A tryptophan on a surface loop is the landmark of the site we are looking at. It belongs to our target, a eukaryotic glutathione peroxidase, and facing it is a helical minibinder of 73 residues. Every structure and every effect on binding here is computed, and none is measured.

Here is the target: MASQSKTSVHDYVVKDARGNDVNLSSYKGKVLLIVNVASQCGLTNSNYTELAEVYGKYKDQGLEILAFPCNQFGAQEPGTNEQILEFACTRFKAEYPIFDKVDVNGEKAAPLYKFLKSSKGGLLGDDIKWNFSKFLVDKEGNVADRYAPTTSPLSIEKDIKKLLEKN

And here is the starting binder: DDDEDAEAFLRRLGPILNDQERRMFEELRELMRRLLSPEEKAGYRRFLRRLGKESDDVIAEVFFGLMNEVANQ

Co-folded model of the target and the binder:
């Protein structure tokens, strides 16, 4: 079945924190962990801490983390992109890209998130349920898996290694 | 007992909730107490008991999904 090879994360363009276009085709050959983030959530500290740890272990092996701030869940990401970057970078040493704030659900959801949700449904439907939902993407841009907000970044490590080891 | 069920639920999710999220949960409980008939409350309690047998990930997805629906009202 070749249907998954016809549409890829690499086909999408997103905005970085300064509003510049980033073509995700630039991430071809990397394993991607895509996470919607928030600064004021009960899950914030543990997720940012573990994302930094996972990134430190695997970035030189081809892992990239793409973080997308989103204010749709409890209004827990109200800040500007600058405030969000300052919080994540100085408190948690986030060295991976943090993009422009997006919607992940609804009519105005970012096209990337519409694709991610249609590619892998959640435990209880396709919509993102909360902050720190995660998608794992293989080196060819295919969505390999999806994880609930309560699934910690370190618990995804085995799946990340498996995808990194593929040629 | 509604209060016992809510406390058991919060014990499982409490470590991951901040104060705002706990207040959202309490507002949901108050809304349900005010608006649901006794028959609807009984159905909801049965649902929560079945849910309590699920994994923490399933429980969290249901909980946050409900909180999102209330916040969007």
């Amino acid at each position: 079945m070749a249907s998954q090879s016809k549409t890829s994360v690499h086909d999408y363009v997103v905005k970085d924190a300064r509003g510049n276009d980033v073509n995700l085709s630039s991430y071809k050959g990397k394993v991607l962990l895509i996470v919607n983030v928030a600064s004021q959530c009960g899950l914030t500290n543990s997720n940012y801490t573990e994302l930094a740890e996972v990134y430190g272990k695997y970035k030189d092996q081809g892992l990239e983390i793409l973080a997308f701030p989103c204010n749709q869940f409890g209004a827990q990401e109200p800040g500007t992109n600058e405030q969000i970057l300052e919080f994540a970078c100085t408190r948690f040493k986030a060295e991976y890209p943090i993009f422009d704030k997006v919607d992940v659900n609804g009519e105005k959801a970012a096209p990337l998130y519409k694709f991610l949700k249609s590619s892998k449904g959640g435990l209880l439907g396709d919509d993102i349920k909360w902050n720190f939902s995660k998608f794992l993407v293989d080196k060819e841009g295919n969505v390999a898996d999806r994880y609930a907000p309560t699934t910690s970044p370190l618990s995804i490590e085995k799946d990340i290694k498996k995808l990194l080891e593929k040629n | 007992d509604d209060d016992e069920d809510a406390e058991a639920f919060l014990r499982r999710l409490g470590p991951i909730l901040n104060d705002q999220e706990r207040r959202m949960f309490e507002e949901l409980r108050e809304l349900m107490r005010r608006l649901l008939s006794p028959e609807e409350k009984a159905g909801y309690r049965r649902f929560l008991r079945r849910l309590g047998k699920e994994s923490d990930d399933v429980i969290a997805e249901v909980f946050f999904g409900l909180m999102n629906e209330v916040a969007n009202q």

That tryptophan is Trp130, and the binder gathers Glu21, Met24, Phe64, Met67 and Asn68 around it. Nearby, the binder's Asn18, Gln20 and Glu21 hydrogen-bond to the target backbone at Gln40, Gly74 and Gly42, respectively. The binder's fourth helix runs past the target's Leu123 and Leu124 and the loop from Ala148 to Thr151. Each new design is made from the best design so far and compared with it.

We begin with Gln20→Glu in helix 2, plus Glu61→Phe and Val62→Leu in helix 4. This design is predicted to bind far worse. In the starting binder, Gln20 hydrogen-bonds to target Gly74 and Gln76, Glu61 lies against target Leu123 and Ala148, and Val62 meets target Leu124. The mutant cannot be placed reliably. Glutamate lacks glutamine's hydrogen-bond donor, which may matter, but any of these mutations could be responsible.

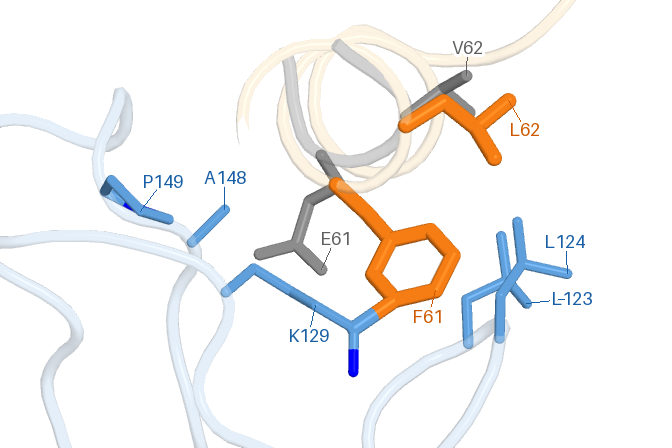
Glu61→Phe and Val62→Leu, with old side chains in gray, new ones in orange, and target Leu123, Leu124, Lys129, Ala148 and Pro149 in blue. Throughout, dashed lines are the polar contacts of just the one model drawn; a bond that most other predictions lack is treated as absent in the text.

Phe64→Leu, in helix 4, is predicted to diminish binding. Leucine keeps phenylalanine's contact with target Trp130 and adds Pro149, but binder Asp57 leaves target Ala148, and binder Asn68 loses its hydrogen bond to the target's Lys129 backbone. Perhaps a flat ring against the tryptophan seats the helix better than a branched side chain does.

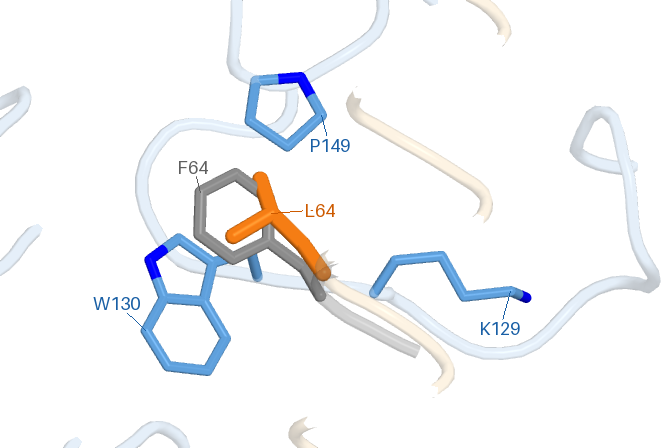
Phe64→Leu beside target Lys129, Trp130 and Pro149.

With Ile16→Leu, in helix 1, predicted binding is about the same. Both isomers rest against target Leu43, so this hydrophobic contact seems indifferent to where the side chain branches. We keep the starting design.

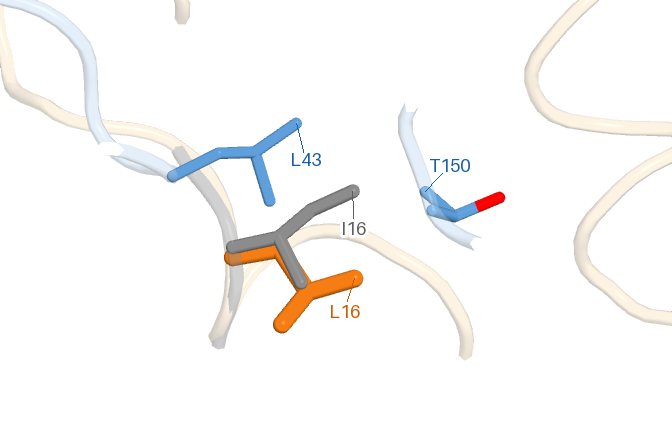
Ile16→Leu with target Leu43 and Thr150.

Now take Ala8→Val, Glu27→Arg and Asn72→Gln, in binder helices 1, 2 and 4. Together they are computed to be favorable. None of these positions holds a steady contact with the target before or after, although binder Glu61 gains one with target Leu124. The contacts do not tell us which mutation helps, and all three go forward in the best design so far.

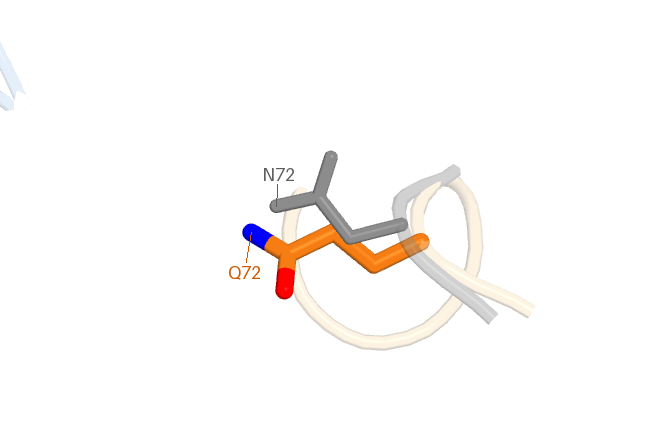
The binder's Asn72→Gln, with no target residue near enough to draw.

Combining Leu13→Val, Glu21→Asp and Glu61→Met, again in helices 1, 2 and 4, is predicted to diminish binding sharply. Leu13 only grazes target Thr150, but Glu21 hydrogen-bonds to target Gly42 and Gln76 while touching Trp130, and Glu61 meets target Leu123, Leu124, Lys129 and Ala148. No dependable model of the mutant complex emerges. Aspartate may be too short for Glu21's bonds, and methionine removes a negative charge beside a lysine, but we cannot separate these effects.

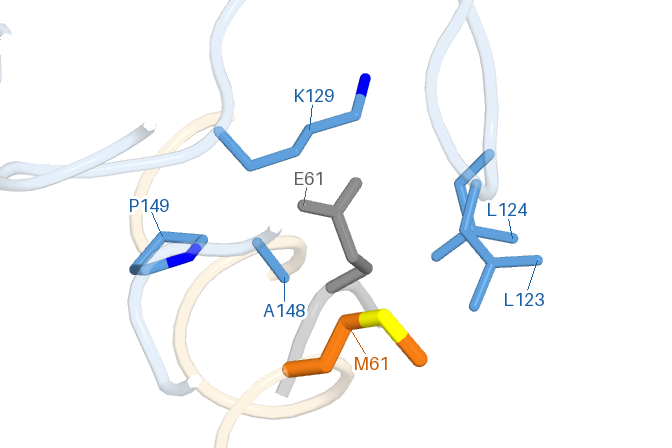
Glu61→Met among target Leu123, Leu124, Lys129, Ala148 and Pro149.

The design carrying Gln20→Ser in helix 2, with Asp56→Gln and Ala60→Val in helix 4, is predicted to bind much worse. Beforehand, Gln20 bonds to target Gly74 and Gln76, while Asp56 brushes target Thr150 and Ala60 sits against it. Afterward, the binder's placement is uncertain. Serine might fall short of glutamine's partners, or valine might crowd the threonine.

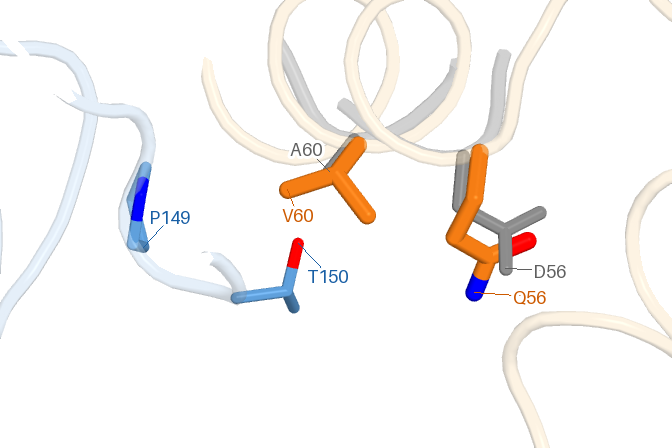
Ala60→Val and Asp56→Gln near target Pro149 and Thr150.

Phe63→Met, in helix 4, is predicted to boost binding. Neither side chain steadily touches the target, yet the neighbors rearrange. Binder Val58 picks up target Leu123, and binder Glu61 trades target Leu124 for Pro149. Binder Phe64 leaves target Lys129, while binder Asn68 moves its hydrogen bond from that lysine's backbone to the backbone of target Gln72. Flexible methionine may let the helix settle differently, and we carry it forward.

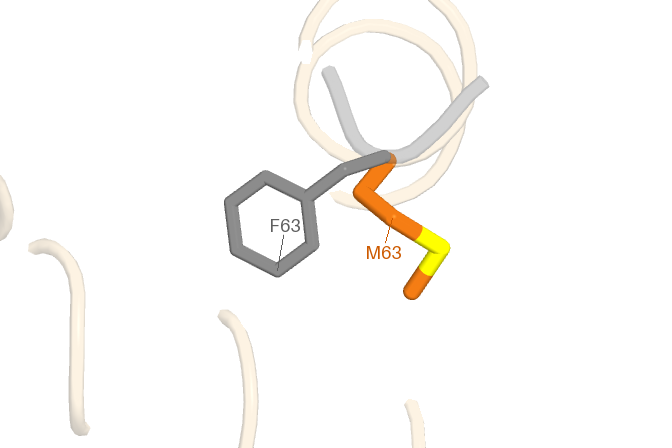
Phe63→Met, with no target residue within drawing range.

Val58→Ala, on the same helix, is computed to be roughly neutral. Alanine gives up valine's contact with target Leu123, while binder Asp57 gains packing against target Thr150. The lost contact may be minor or compensated. Valine stays.

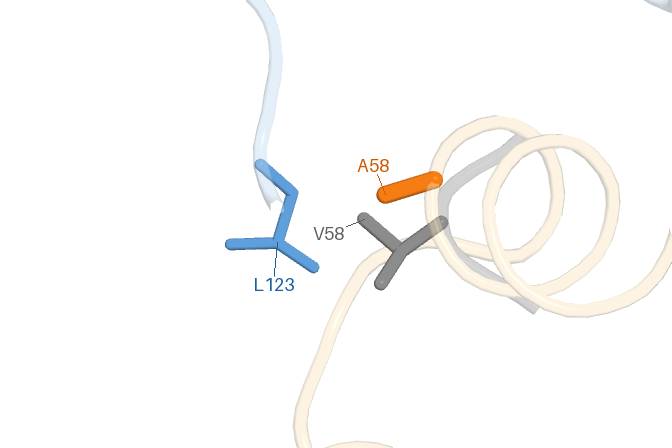
Val58→Ala next to target Leu123.

Back in helix 1, Ile16→Val leaves predicted binding essentially unchanged. Valine is a carbon smaller but still reaches target Leu43, which apparently suffices. We retain isoleucine.

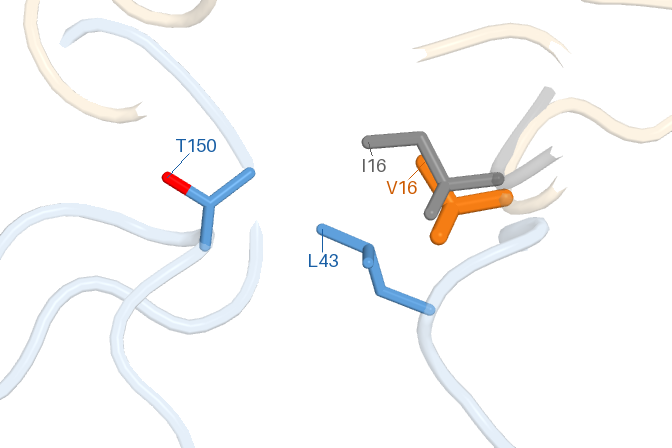
Ile16→Val facing target Leu43 and Thr150.

Leu35→Asn, in helix 2, is computed to be unfavorable. Neither residue has a lasting target contact, but binder Val58 loses touch with target Leu123. Asparagine is polar and a poorer helix former than leucine, so the cost may come through the binder's own fold.

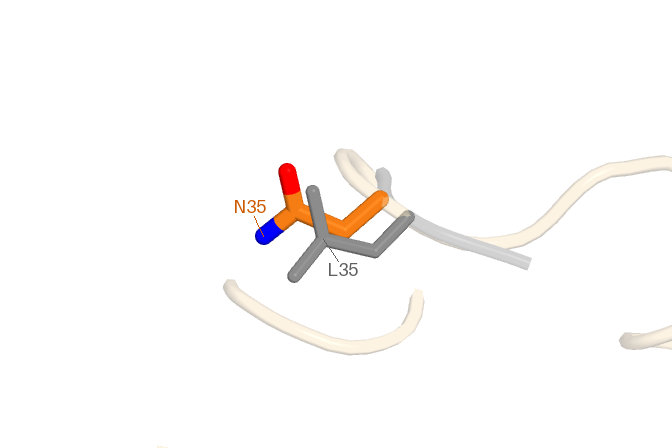
Leu35→Asn, with no target residue close enough to show.

Asp57→Tyr, in helix 4, is predicted to diminish binding greatly. Aspartate lies against target Ala148 and hydrogen-bonds to Thr150 and Thr151, whereas tyrosine merely leans on Thr150. Farther along, binder Glu61 loses target Pro149, and binder Asn68 loses its bonds to the target backbone at Gln72 and Gly74. That pattern suggests the bulky ring displaces the helix.

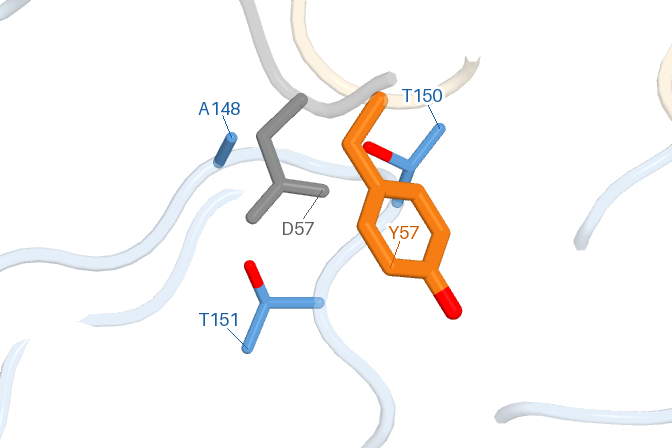
Asp57→Tyr beside target Ala148, Thr150 and Thr151.

Next come Arg27→Glu, Phe47→Leu and Glu61→Asp, in helices 2, 3 and 4, a combination computed to be strongly unfavorable. Positions 27 and 47 have no steady target partner in either design. Glu61 reaches target Lys129, Ala148 and Pro149, but aspartate keeps only the lysine. Binder Phe64 gains target Pro149, while binder Asn68 loses its bonds to target Gln72 and Gly74. Since position 61 keeps its charge, length may matter there, though the other mutations could also contribute.

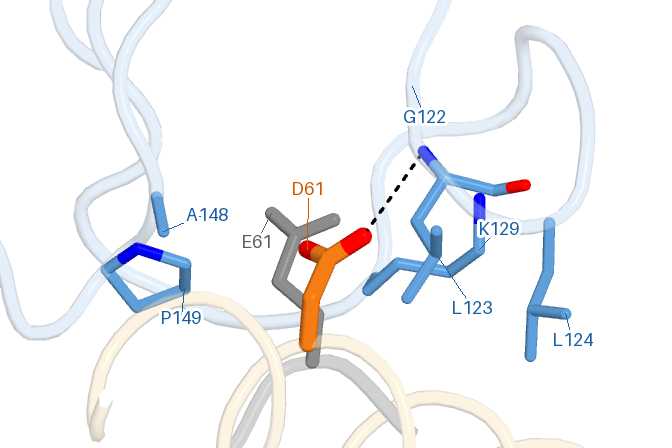
Glu61→Asp with target Gly122, Leu123, Leu124, Lys129, Ala148 and Pro149.

The Asp57→Gln design is predicted to bind about as well as the best design so far. Glutamine stays against target Ala148 but drops the hydrogen bonds to Thr150 and Thr151. So those bonds seem dispensable, and tyrosine's penalty more likely reflects its bulk. We continue with aspartate.

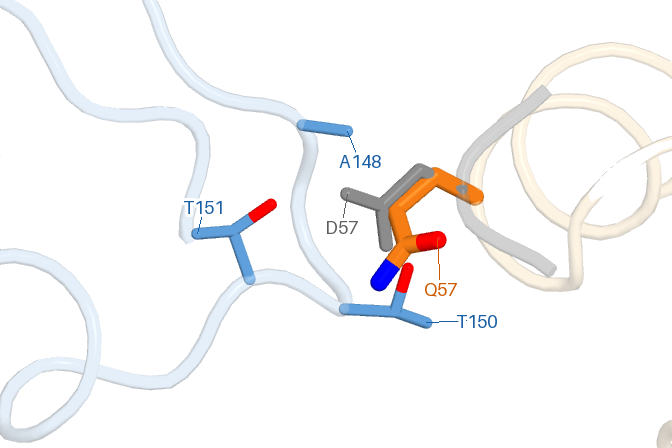
Asp57→Gln near target Ala148, Thr150 and Thr151.

Toward the end of helix 4, Asn68→Trp is computed to be highly unfavorable. Asparagine bonds to the target backbone at Gln72 and Gly74 and nestles against Phe73 and Trp130. The new tryptophan keeps target Gln72 and Phe73 and reaches Asn105, but gives up Gly74 and Trp130. Elsewhere, binder Glu21 gains packing with target Gln76, and binder Val58 loses target Leu123. A compact amide appears to fit this spot better than a large ring.

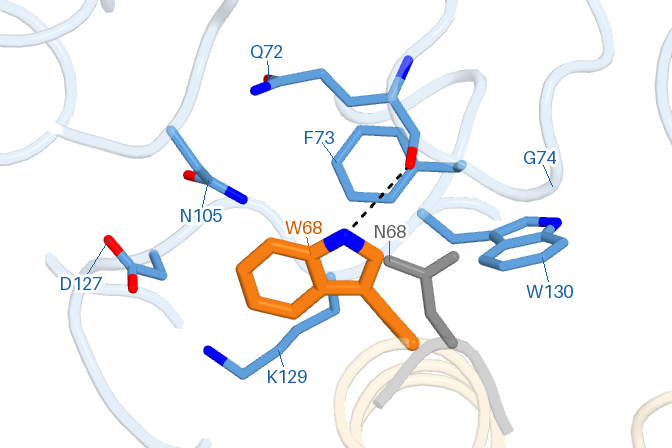
Asn68→Trp among target Gln72, Phe73, Gly74, Asn105, Asp127, Lys129 and Trp130.

With Asn18→Met in a loop, Glu21→Lys in helix 2 and Phe64→Ile in helix 4, the design is predicted to bind far worse. Asn18 ordinarily bonds to target Gln40 and touches Gly42, Glu21 bonds to target Gly42 and Gln76, and both Glu21 and Phe64 meet target Trp130. The mutant has no trustworthy bound arrangement. Removing an amide, reversing a charge and losing an aromatic ring are all plausible causes.

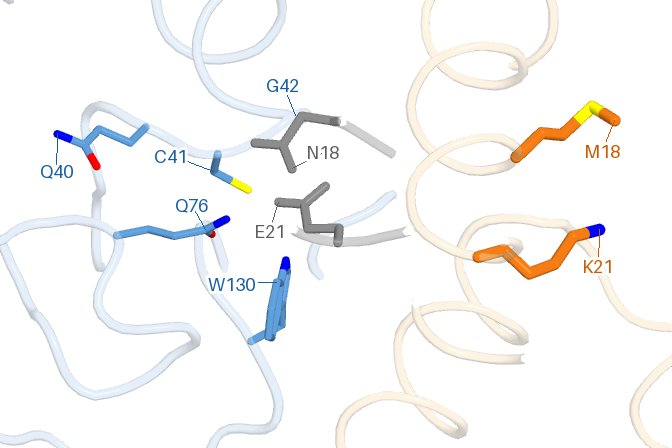
Glu21→Lys and Asn18→Met, laid onto the earlier design's pose, with target Gln40, Cys41, Gly42, Gln76 and Trp130.

Leu17→Met, in the loop after helix 1, is predicted to boost binding. Neither residue makes a persistent target contact, but binder Glu21 now packs against target Gln76 as well as bonding to it. Methionine may adjust how the start of helix 2 sits. This becomes the best design so far.

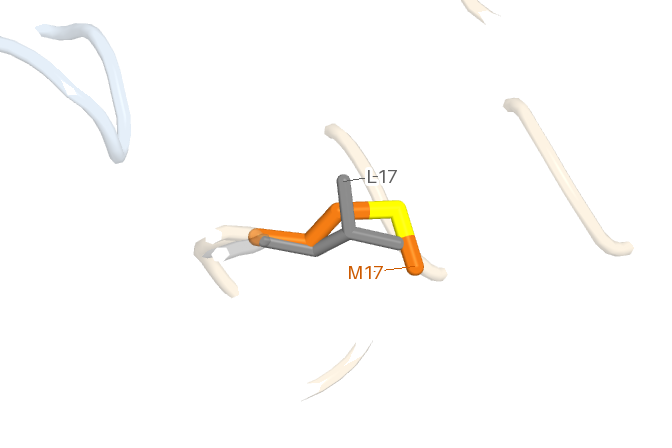
Leu17→Met, with no target residue near enough to appear.

Ala6→Met, in helix 1, makes no appreciable difference to predicted binding, and we leave it behind. Neither side chain engages the target steadily. Binder Glu21 loses its new packing against target Gln76, which cautions us against explaining the previous gain by that contact alone.

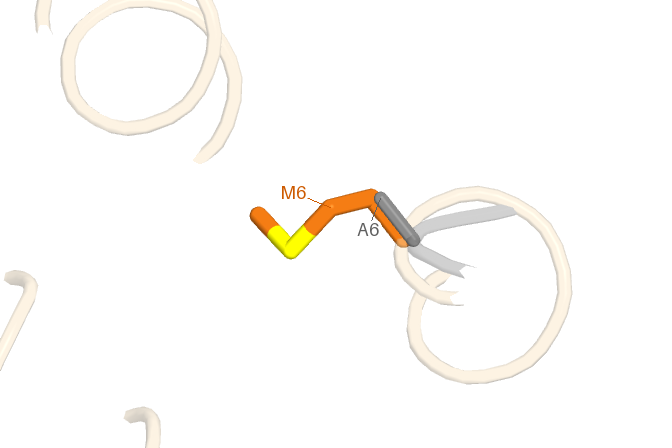
Ala6→Met, with no target residue in drawing distance.

Within binder helix 4, Asp57→Arg, Phe64→Trp and Gln72→Glu together are predicted to diminish binding severely. Arginine keeps target Ala148 but loses the bonds to Thr150 and Thr151. Tryptophan extends beyond target Trp130 to Leu43, Lys129, Pro149 and Thr150, and glutamate loses the bond from binder Gln72 to the backbone of the target's own Gln72. Binder Asn68 swaps target Gln72 and Gly74 for Lys129, and binder Glu61 leaves target Pro149. We cannot single out a mutation, but broader contact at one position does not ensure a better prediction.

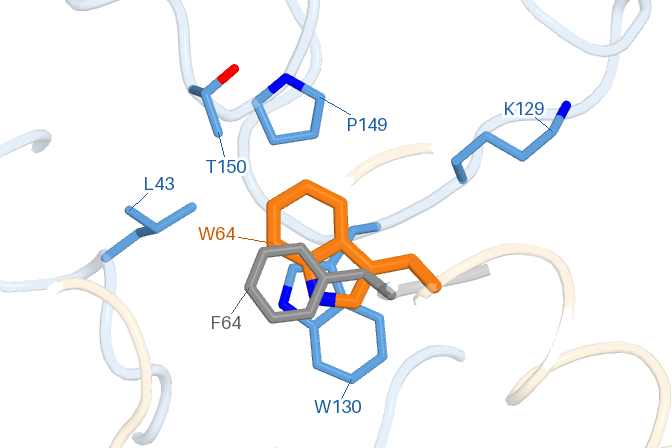
Phe64→Trp among target Leu43, Lys129, Trp130, Pro149 and Thr150.

Ile16→Val, now with Met17 beside it, is again computed to be about neutral. Either side chain touches target Leu43, and isoleucine stays.

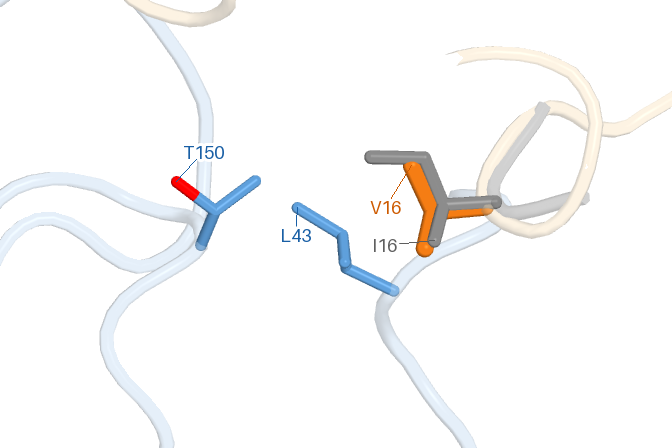
Ile16→Val alongside target Leu43 and Thr150.

The best design overall therefore carries Ala8→Val, Leu17→Met, Glu27→Arg, Phe63→Met and Asn72→Gln. It is predicted to bind far better than the start, and its interface is modelled with confidence.

Its sequence is: DDDEDAEVFLRRLGPIMNDQERRMFERLRELMRRLLSPEEKAGYRRFLRRLGKESDDVIAEVMFGLMNEVAQQ

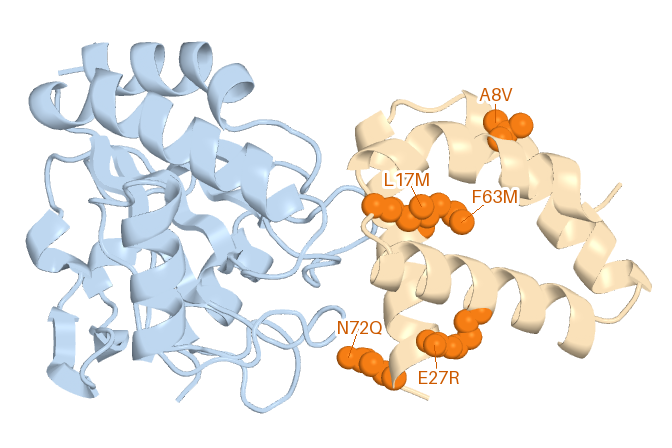
The whole final complex, with the target in pale blue, the binder in pale orange and the side chains that differ from the start as orange spheres.

So what does this target want from a binder? The predictions favor surrounding its Trp130 with the binder's Glu21, Met24, an aromatic Phe64 and a compact, polar Asn68. They favor side chains that can hydrogen-bond to the target's loop backbone, as binder Asn18, Gln20, Glu21, Asn68 and Gln72 do, and a long acidic residue at position 61, beside target Lys129. Single mutations support the choices at 64 and 68, while the evidence at 18, 20, 21, 61 and 72 comes from combinations, and Met24 is untested.

There is more freedom at binder position 16, where isoleucine, leucine and valine all serve, at 58, which accepts alanine, and at 57, which accepts glutamine. The predictions disfavor large rings at 57 and 68, leucine at 64, asparagine at 35, and combinations that disturb the polar cluster from 18 to 21. They favor keeping the contacting side chains and tuning the residues next to them, as with methionine at 17 and 63.